Client: What surface does the binder cover? My target is a Streptomyces VapC family toxin, from a type II toxin-antitoxin system.

Target sequence: MARPDHPRSVYLDACCYIDWAEGKHSCAEVVTWLRAAHSGKVKIIASTAMFAEARATGNGRPDPAAEKRIRDLLQEPYVALVDVTRRVGLLSRELGVERPRVKGMDALHLATAIEADAEVFLSRDLKAFSTGELYRGVWIEDPYEFGGEGLFQIPGA

Starting minibinder, 84 residues: GEERRAAYRREFEPRLAELREALERAQASAGDEDASRLLRIDFLLLQLERDLALDRLPPEDEAAYDEFRREIERLEAELRPFIQ

This is the structural model for those sequences.
Amino acid sequence: MARPDHPRSVYLDACCYIDWAEGKHSCAEVVTWLRAAHSGKVKIIASTAMFAEARATGNGRPDPAAEKRIRDLLQEPYVALVDVTRRVGLLSRELGVERPRVKGMDALHLATAIEADAEVFLSRDLKAFSTGELYRGVWIEDPYEFGGEGLFQIPGA
Amino acid sequence: GEERRAAYRREFEPRLAELREALERAQASAGDEDASRLLRIDFLLLQLERDLALDRLPPEDEAAYDEFRREIERLEAELRPFIQ
């Protein structure tokens, strides 16, 4: 299976929100997904645990602007928030049995993505997987540009 | 109430319009390495424009209007290096 160019849903790991809010690392790629979601082209799936985890405290101190940006983004109508249920908890445990390096919040986010039928899971930090790996129906990869077009080709769309 | 909301709209609408114009100029002259920062500013500006157009700020919450103003100011500062 090849990388999805125009998936209908995506799960963004915590690092994606932080990168975007701070303007670092994968920010450019993440912004293409945020604009696509704003335009109705893709649904962003996120665990409600993301409110607790996606914190812009890179130097050990909160960045108030970045913190507000993440909090506000997670409440946008194109972000489908998914509660941490017993099913998600049990699945996250099963993932760790199958892949021992998948633990903690990584397992929770991935279990949420699987339960919500996310097509794509984007993360810079999910070391348990090769970038561009299909796992339980979810394409797992480092952040890439939505649609495969260059950044300069999407400012109006 | 209503009068205070109207006053904030009179302040914010022109500032957002100026930001949009400045951003369009910056995007027209930007090189590849600046594109991601400008695209991020564009997205943040879209959020402010929508929030104001849809009256999403609580009418009696002065702190919310102050934070909206601070976000405008942050975007103005972030965009400034690209306008010259």

Consultant: A mostly helical surface. The binder's second helix lies across a hydrophobic patch containing the target's W20, V31, L34 and L73, bordered by R35, H38 and E76. Its third helix meets the target's A65, K68 and R69. Every structure and effect here is computed by prediction, not measured.

Client: For the first trial, I'm planning Q to R at position 47. What happens to binding?

Consultant: Predicted binding stays put. The binder's Q47, in helix 2, only grazes the target's W20, L73, E76 and Y78. Arginine forms a salt bridge with E76, but a few packing contacts disappear elsewhere, perhaps offsetting it. The starting sequence remains the working design.

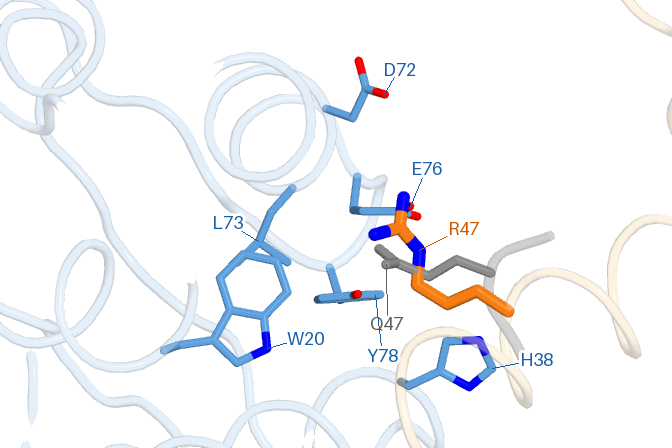
Q to R at position 47 near the target's W20, L73 and E76, with the old side chain gray, the new one orange and target residues blue. Only one of the repeated predictions is pictured each time, with dashes for its possible hydrogen bonds; the description keeps to bonds found in a majority of the models.

Client: What consequence do L to M at position 39 and R to W at position 40 have together?

Consultant: Modelled binding becomes stronger. In helix 2, methionine keeps leucine's contacts with the target's V31 and R35, trading L151 and I154 for T32. Tryptophan keeps a hydrogen bond to the target's W20 backbone, loses touch with A21 and C27, and removes a positive charge near R69. The binder's R37 also gains a hydrogen bond to the target's G23 backbone. Less repulsion may help, though neither substitution can be credited separately. Both enter the working design.

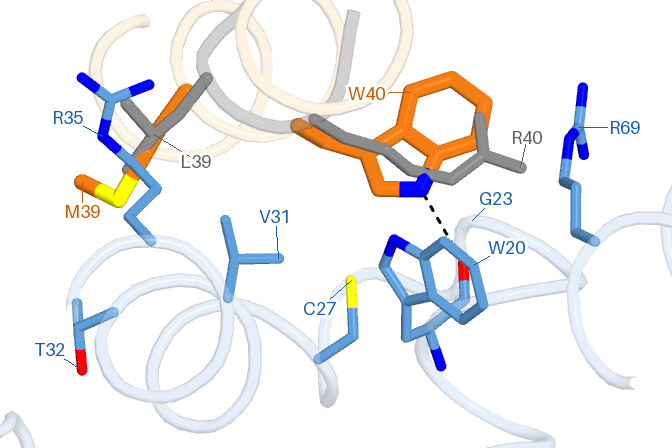
L to M at position 39 and R to W at position 40, with the target's W20, G23, V31, T32 and R69.

Client: Would F to E at position 43 with L to Y at position 46 be preferred over that?

Consultant: No, the working design is predicted to bind far better. The binder's F43 nestles among the target's W20, L34, R35, H38 and L73, while L46 rests on H38. The variant has no reliable placement. Burying a charge in that patch is probably costly, but the tyrosine could contribute too.

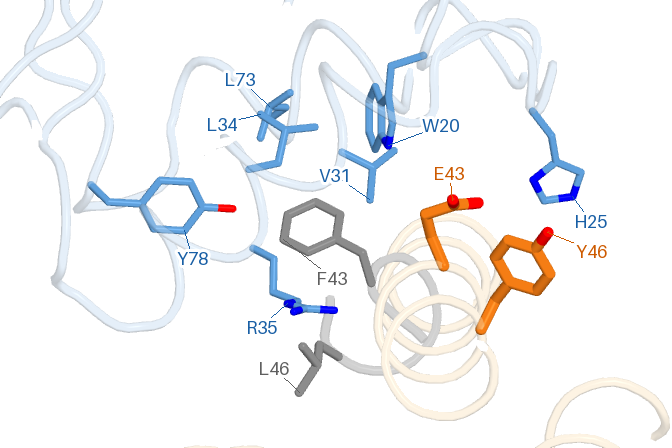
F to E at position 43 and L to Y at position 46, with the target's W20, L34, R35 and L73.

Client: Is F to Y at position 43, alone, an improvement?

Consultant: No, a large predicted regression, again without a trustworthy pose. Tyrosine adds only a hydroxyl, so I infer that the pocket lacks either room or a hydrogen-bonding partner for it.

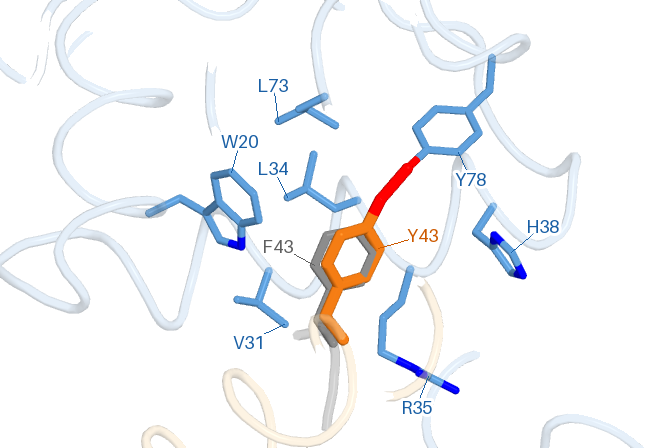
F to Y at position 43 among the target's W20, L34, H38 and L73.

Client: What does Q to R at position 47 do to affinity now that the binder has M39 and W40?

Consultant: It raises predicted affinity greatly. Here glutamine hydrogen-bonds to the target's E76. Arginine makes that a salt bridge and also lies against W20 and L73, while the binder's R50 gains a hydrogen bond to the target's H38. That packing is absent in the first trial, suggesting that arginine pays off when its long chain settles as well as its charge. R47 joins the working design.

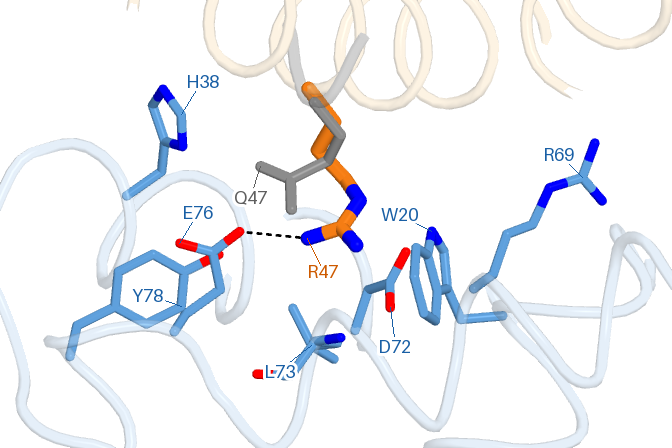
Q to R at position 47 with the target's W20, H38, L73 and E76.

Client: A basic question: what do M to Q at position 39 and W to R at position 40 do to affinity?

Consultant: They sharply reduce computed affinity. In the working design, M39 touches the target's V31, T32, R35, L151 and F152, and W40 sits against G23 and bonds to the W20 backbone. The variant cannot be placed with confidence. A polar group on a greasy surface and renewed repulsion from the target's R69 are both plausible causes.

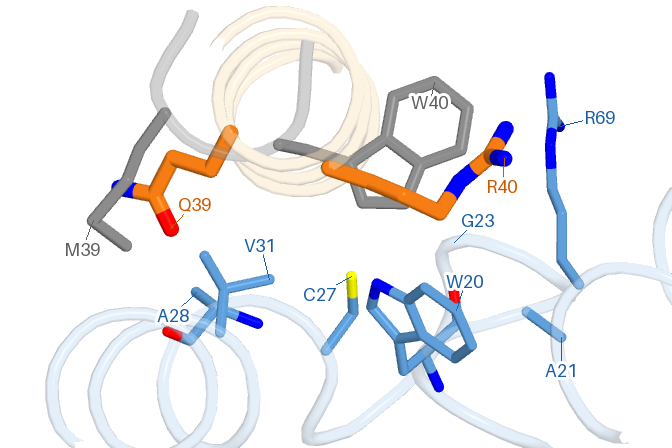
M to Q at position 39 and W to R at position 40, with the target's W20, G23, V31 and R69.

Client: Suppose I introduce R to Q at position 56. What happens?

Consultant: Expected binding stays about the same. This binder loop residue loses its salt bridge to the target's E76, and glutamine finds no lasting partner. The bridge seems dispensable, perhaps because R47 already pairs with E76. The working design keeps R56.

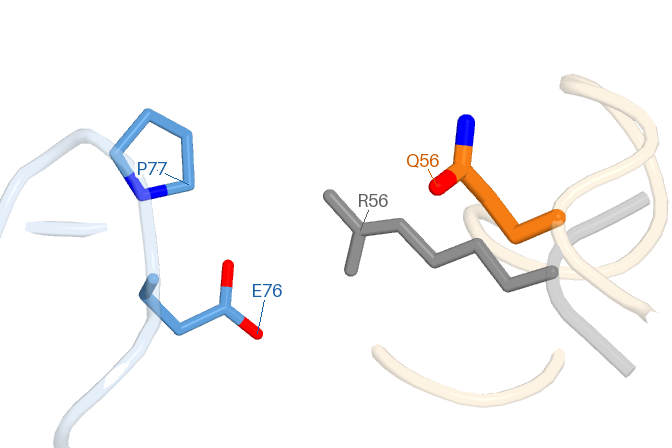
R to Q at position 56 beside the target's E76 and P77.

Client: What is the consequence of E to Y at position 71?

Consultant: Predicted binding becomes much weaker. The binder's E71, in helix 3, forms a salt bridge with the target's R69. Tyrosine is bulkier and uncharged, and no dependable pose emerges, so that charge pair may help anchor the helix.

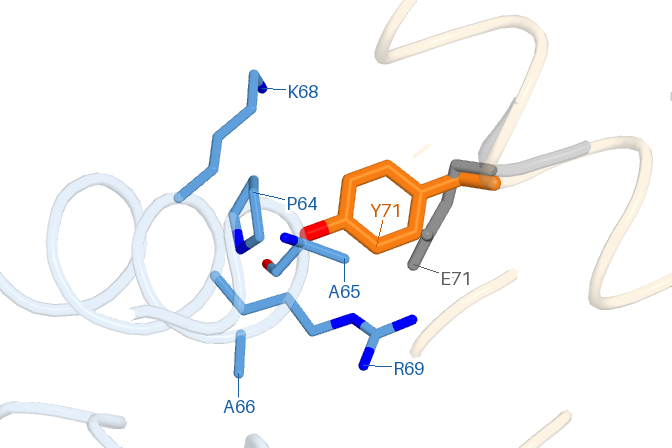
E to Y at position 71, laid onto the earlier design's pose, near the target's K68 and R69.

Client: Would R to H at position 37 be preferred?

Consultant: No, the working design binds far better in the prediction. The binder's R37 reaches from helix 2 to hydrogen-bond with the target's G23 backbone. Histidine makes no persistent contact, probably because it is too short.

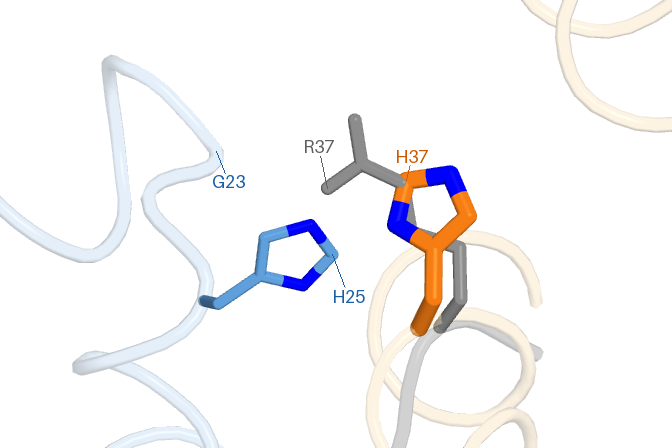
R to H at position 37 near the target's G23 and H25.

Client: Does S to H at position 36 improve binding?

Consultant: No, it is a large modelled regression. The binder's serine just brushes the target's A28 and F152. Histidine presses on H25 and A28, but the binder's M39 loses the target's R35, and R47 loses L73. The larger ring may nudge helix 2 out of position.

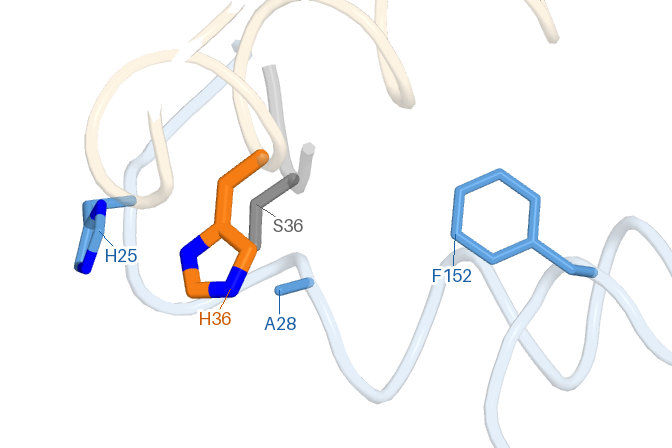
S to H at position 36 with the target's H25, A28 and F152.

Client: What do R to N at position 56 and E to W at position 71 do to affinity?

Consultant: They lower predicted affinity steeply, leaving the pose uncertain. The binder gives up the side chains that pair with the target's E76 and R69. Since glutamine is tolerated at 56 and tyrosine is not at 71, I suspect the tryptophan, though this trial cannot separate them.

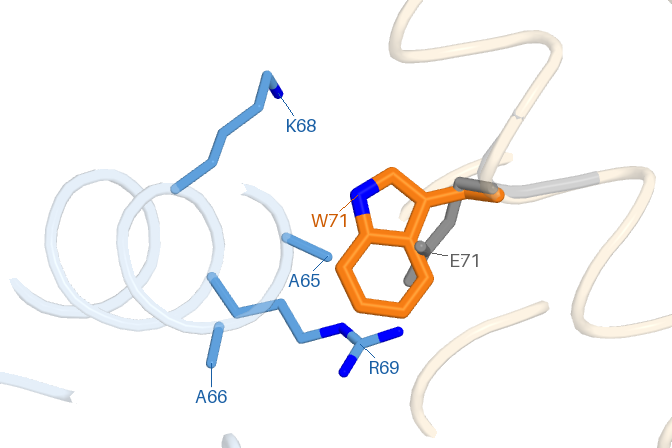
E to W at position 71, laid onto the earlier design's pose, near the target's K68 and R69.

Client: And how do A to L at position 35 and R to Q at position 37 affect it?

Consultant: They greatly reduce expected affinity, with no convincing placement. In the working design, the binder's A35 touches the target's F152 and R37 bonds to the G23 backbone. Shortening residue 37 again fits the histidine result, but leucine's share is unknown.

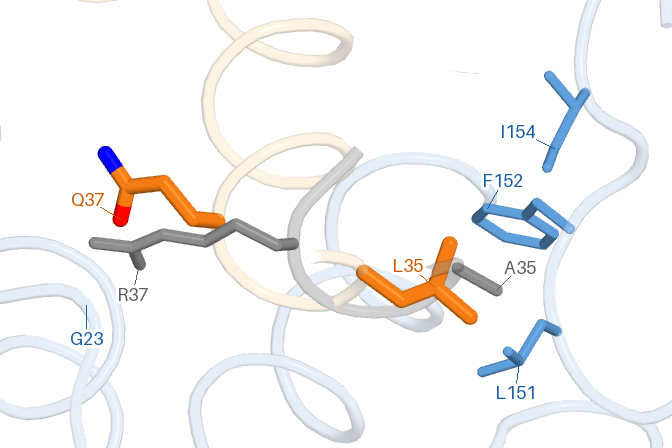
A to L at position 35 and R to Q at position 37, with the target's G23, L151, F152 and I154.

Client: I'm considering F to L at position 43. What happens to binding?

Consultant: Predicted binding decreases sharply. Leucine keeps the target's L34 and R35 and picks up V31, but loses W20 and H38. The binder's R47 also leaves W20 and L73 for D72. Being hydrophobic seems insufficient: the phenyl ring probably fills the pocket and supports its neighbors.

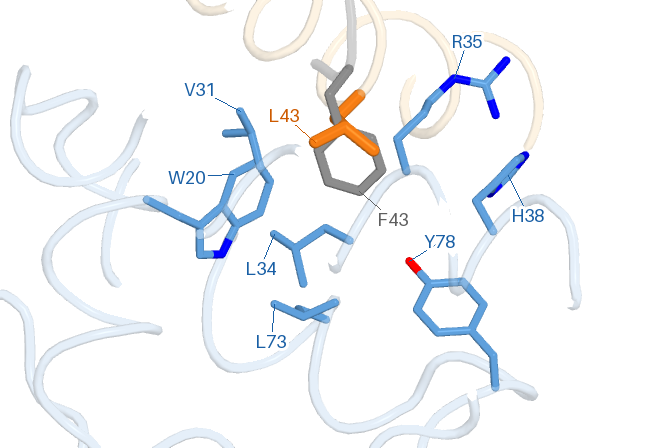
F to L at position 43 among the target's W20, V31, L34, R35 and H38.

Client: What follows from R to K at position 50 with E to T at position 67?

Consultant: Modelled binding becomes weaker. In helix 2, lysine keeps arginine's salt bridge to the target's E76 but loses its packing and hydrogen bond with H38. In helix 3, threonine touches the target's K68, as glutamate does. Either the H38 contacts or the missing negative charge could account for the loss.

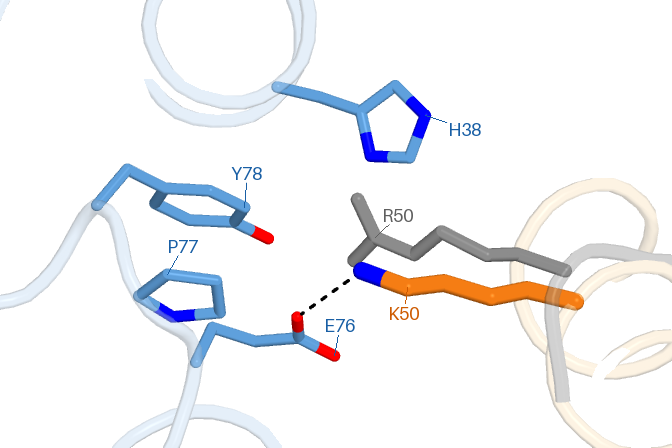
R to K at position 50 with the target's H38 and E76.

Client: Would A to R at position 35 be preferred?

Consultant: Yes, it is predicted to bind better. The binder's alanine touches the target's F152, whereas arginine has no stable contact with the target, so the contacts don't explain the gain. The working design takes this substitution.

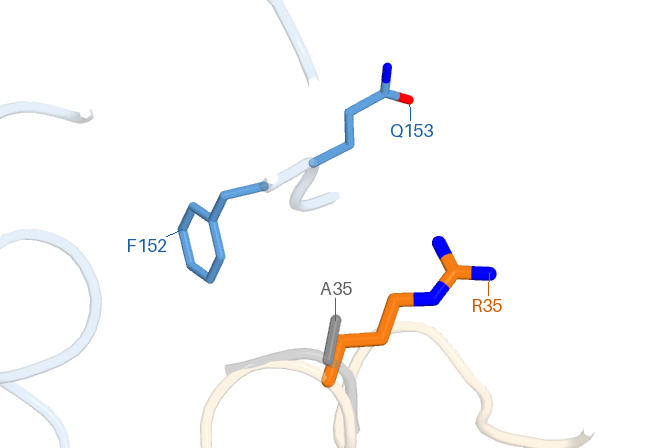
A to R at position 35 near the target's F152 and Q153.

Client: Is D to H at position 34 an improvement?

Consultant: No, a predicted regression. Neither side chain at this helix 2 position holds a target contact. Farther away, the binder's R74 leaves the target's A65 and approaches the like-charged R69, but the link to the substitution is unclear.

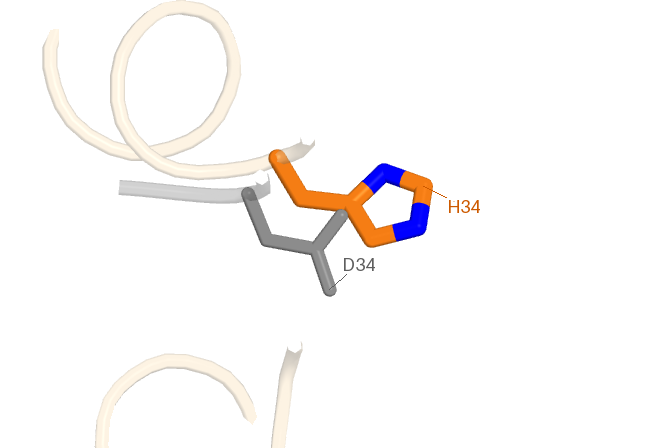
D to H at position 34, with no target residue close enough to be drawn.

Client: What does E to T at position 67 do to affinity by itself?

Consultant: It lowers computed affinity considerably. Threonine still touches the target's K68, but the binder's R74 again moves from A65 toward R69. Glutamate may offset this positive stretch of the target even without a salt bridge. The substitution could also explain the earlier loss alongside K50, although the working design has since changed.

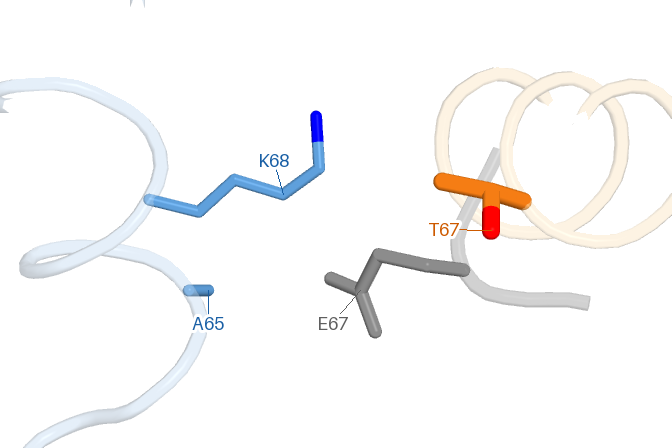
E to T at position 67 beside the target's A65 and K68.

Client: And E to I at position 67?

Consultant: That strongly reduces predicted affinity. Isoleucine also rests on the target's K68, the binder's R74 shifts the same way, and R50 loses its hydrogen bond to the target's H38. Both replacements are uncharged and beta-branched, so lost charge or a less stable helix could be responsible.

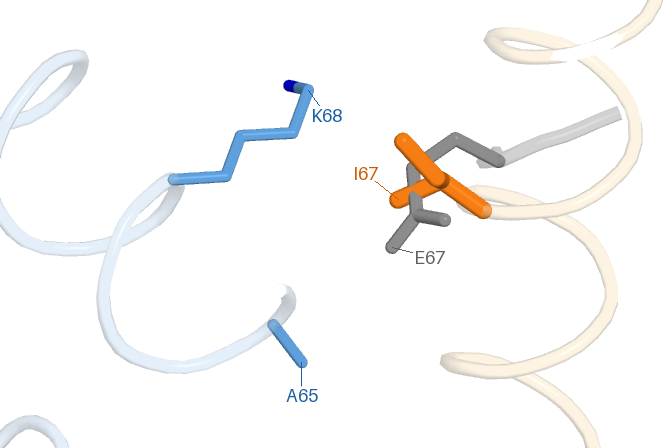
E to I at position 67 beside the target's A65 and K68.

Client: Which design is best overall?

Consultant: The one carrying A to R at position 35, L to M at 39, R to W at 40 and Q to R at 47. It has a confidently modelled interface and is predicted to bind far better than the start.

Final sequence: GEERRAAYRREFEPRLAELREALERAQASAGDEDRSRLMWIDFLLLRLERDLALDRLPPEDEAAYDEFRREIERLEAELRPFIQ

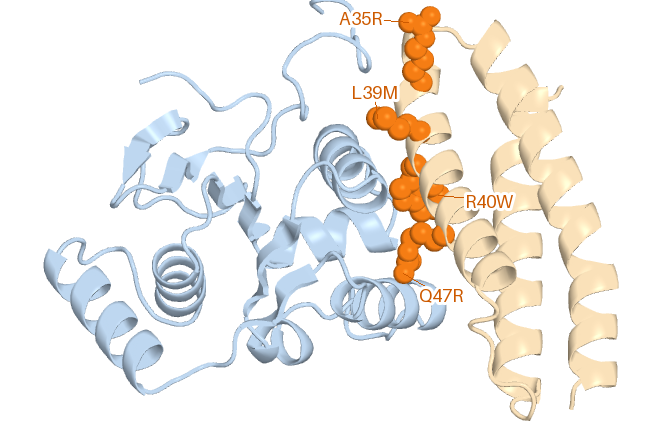
The whole final complex, with the target pale blue, the binder pale orange and side chains that differ from the start as orange spheres.

Client: So what does this target want from a binder?

Consultant: The predictions favor a helix with phenylalanine at 43, filling the pocket around the target's W20, L34, R35 and H38. They favor methionine at 39 paired with tryptophan at 40 and, in that setting, arginine at 47, which lies on the target's W20 and L73 and pairs with E76.

Around that core, they favor arginine at 37 to reach the target's G23 backbone, a small residue at 36, and glutamates at 67 and 71 facing the target's K68 and R69. Arginine at 50, against the target's H38, is a less certain preference. Arginine at 35 and aspartate at 34 are favored for unclear reasons, while 56 tolerates glutamine.

They argue against polar or smaller side chains at 43, shorter ones at 37, bulk at 36, and uncharged replacements for those two glutamates.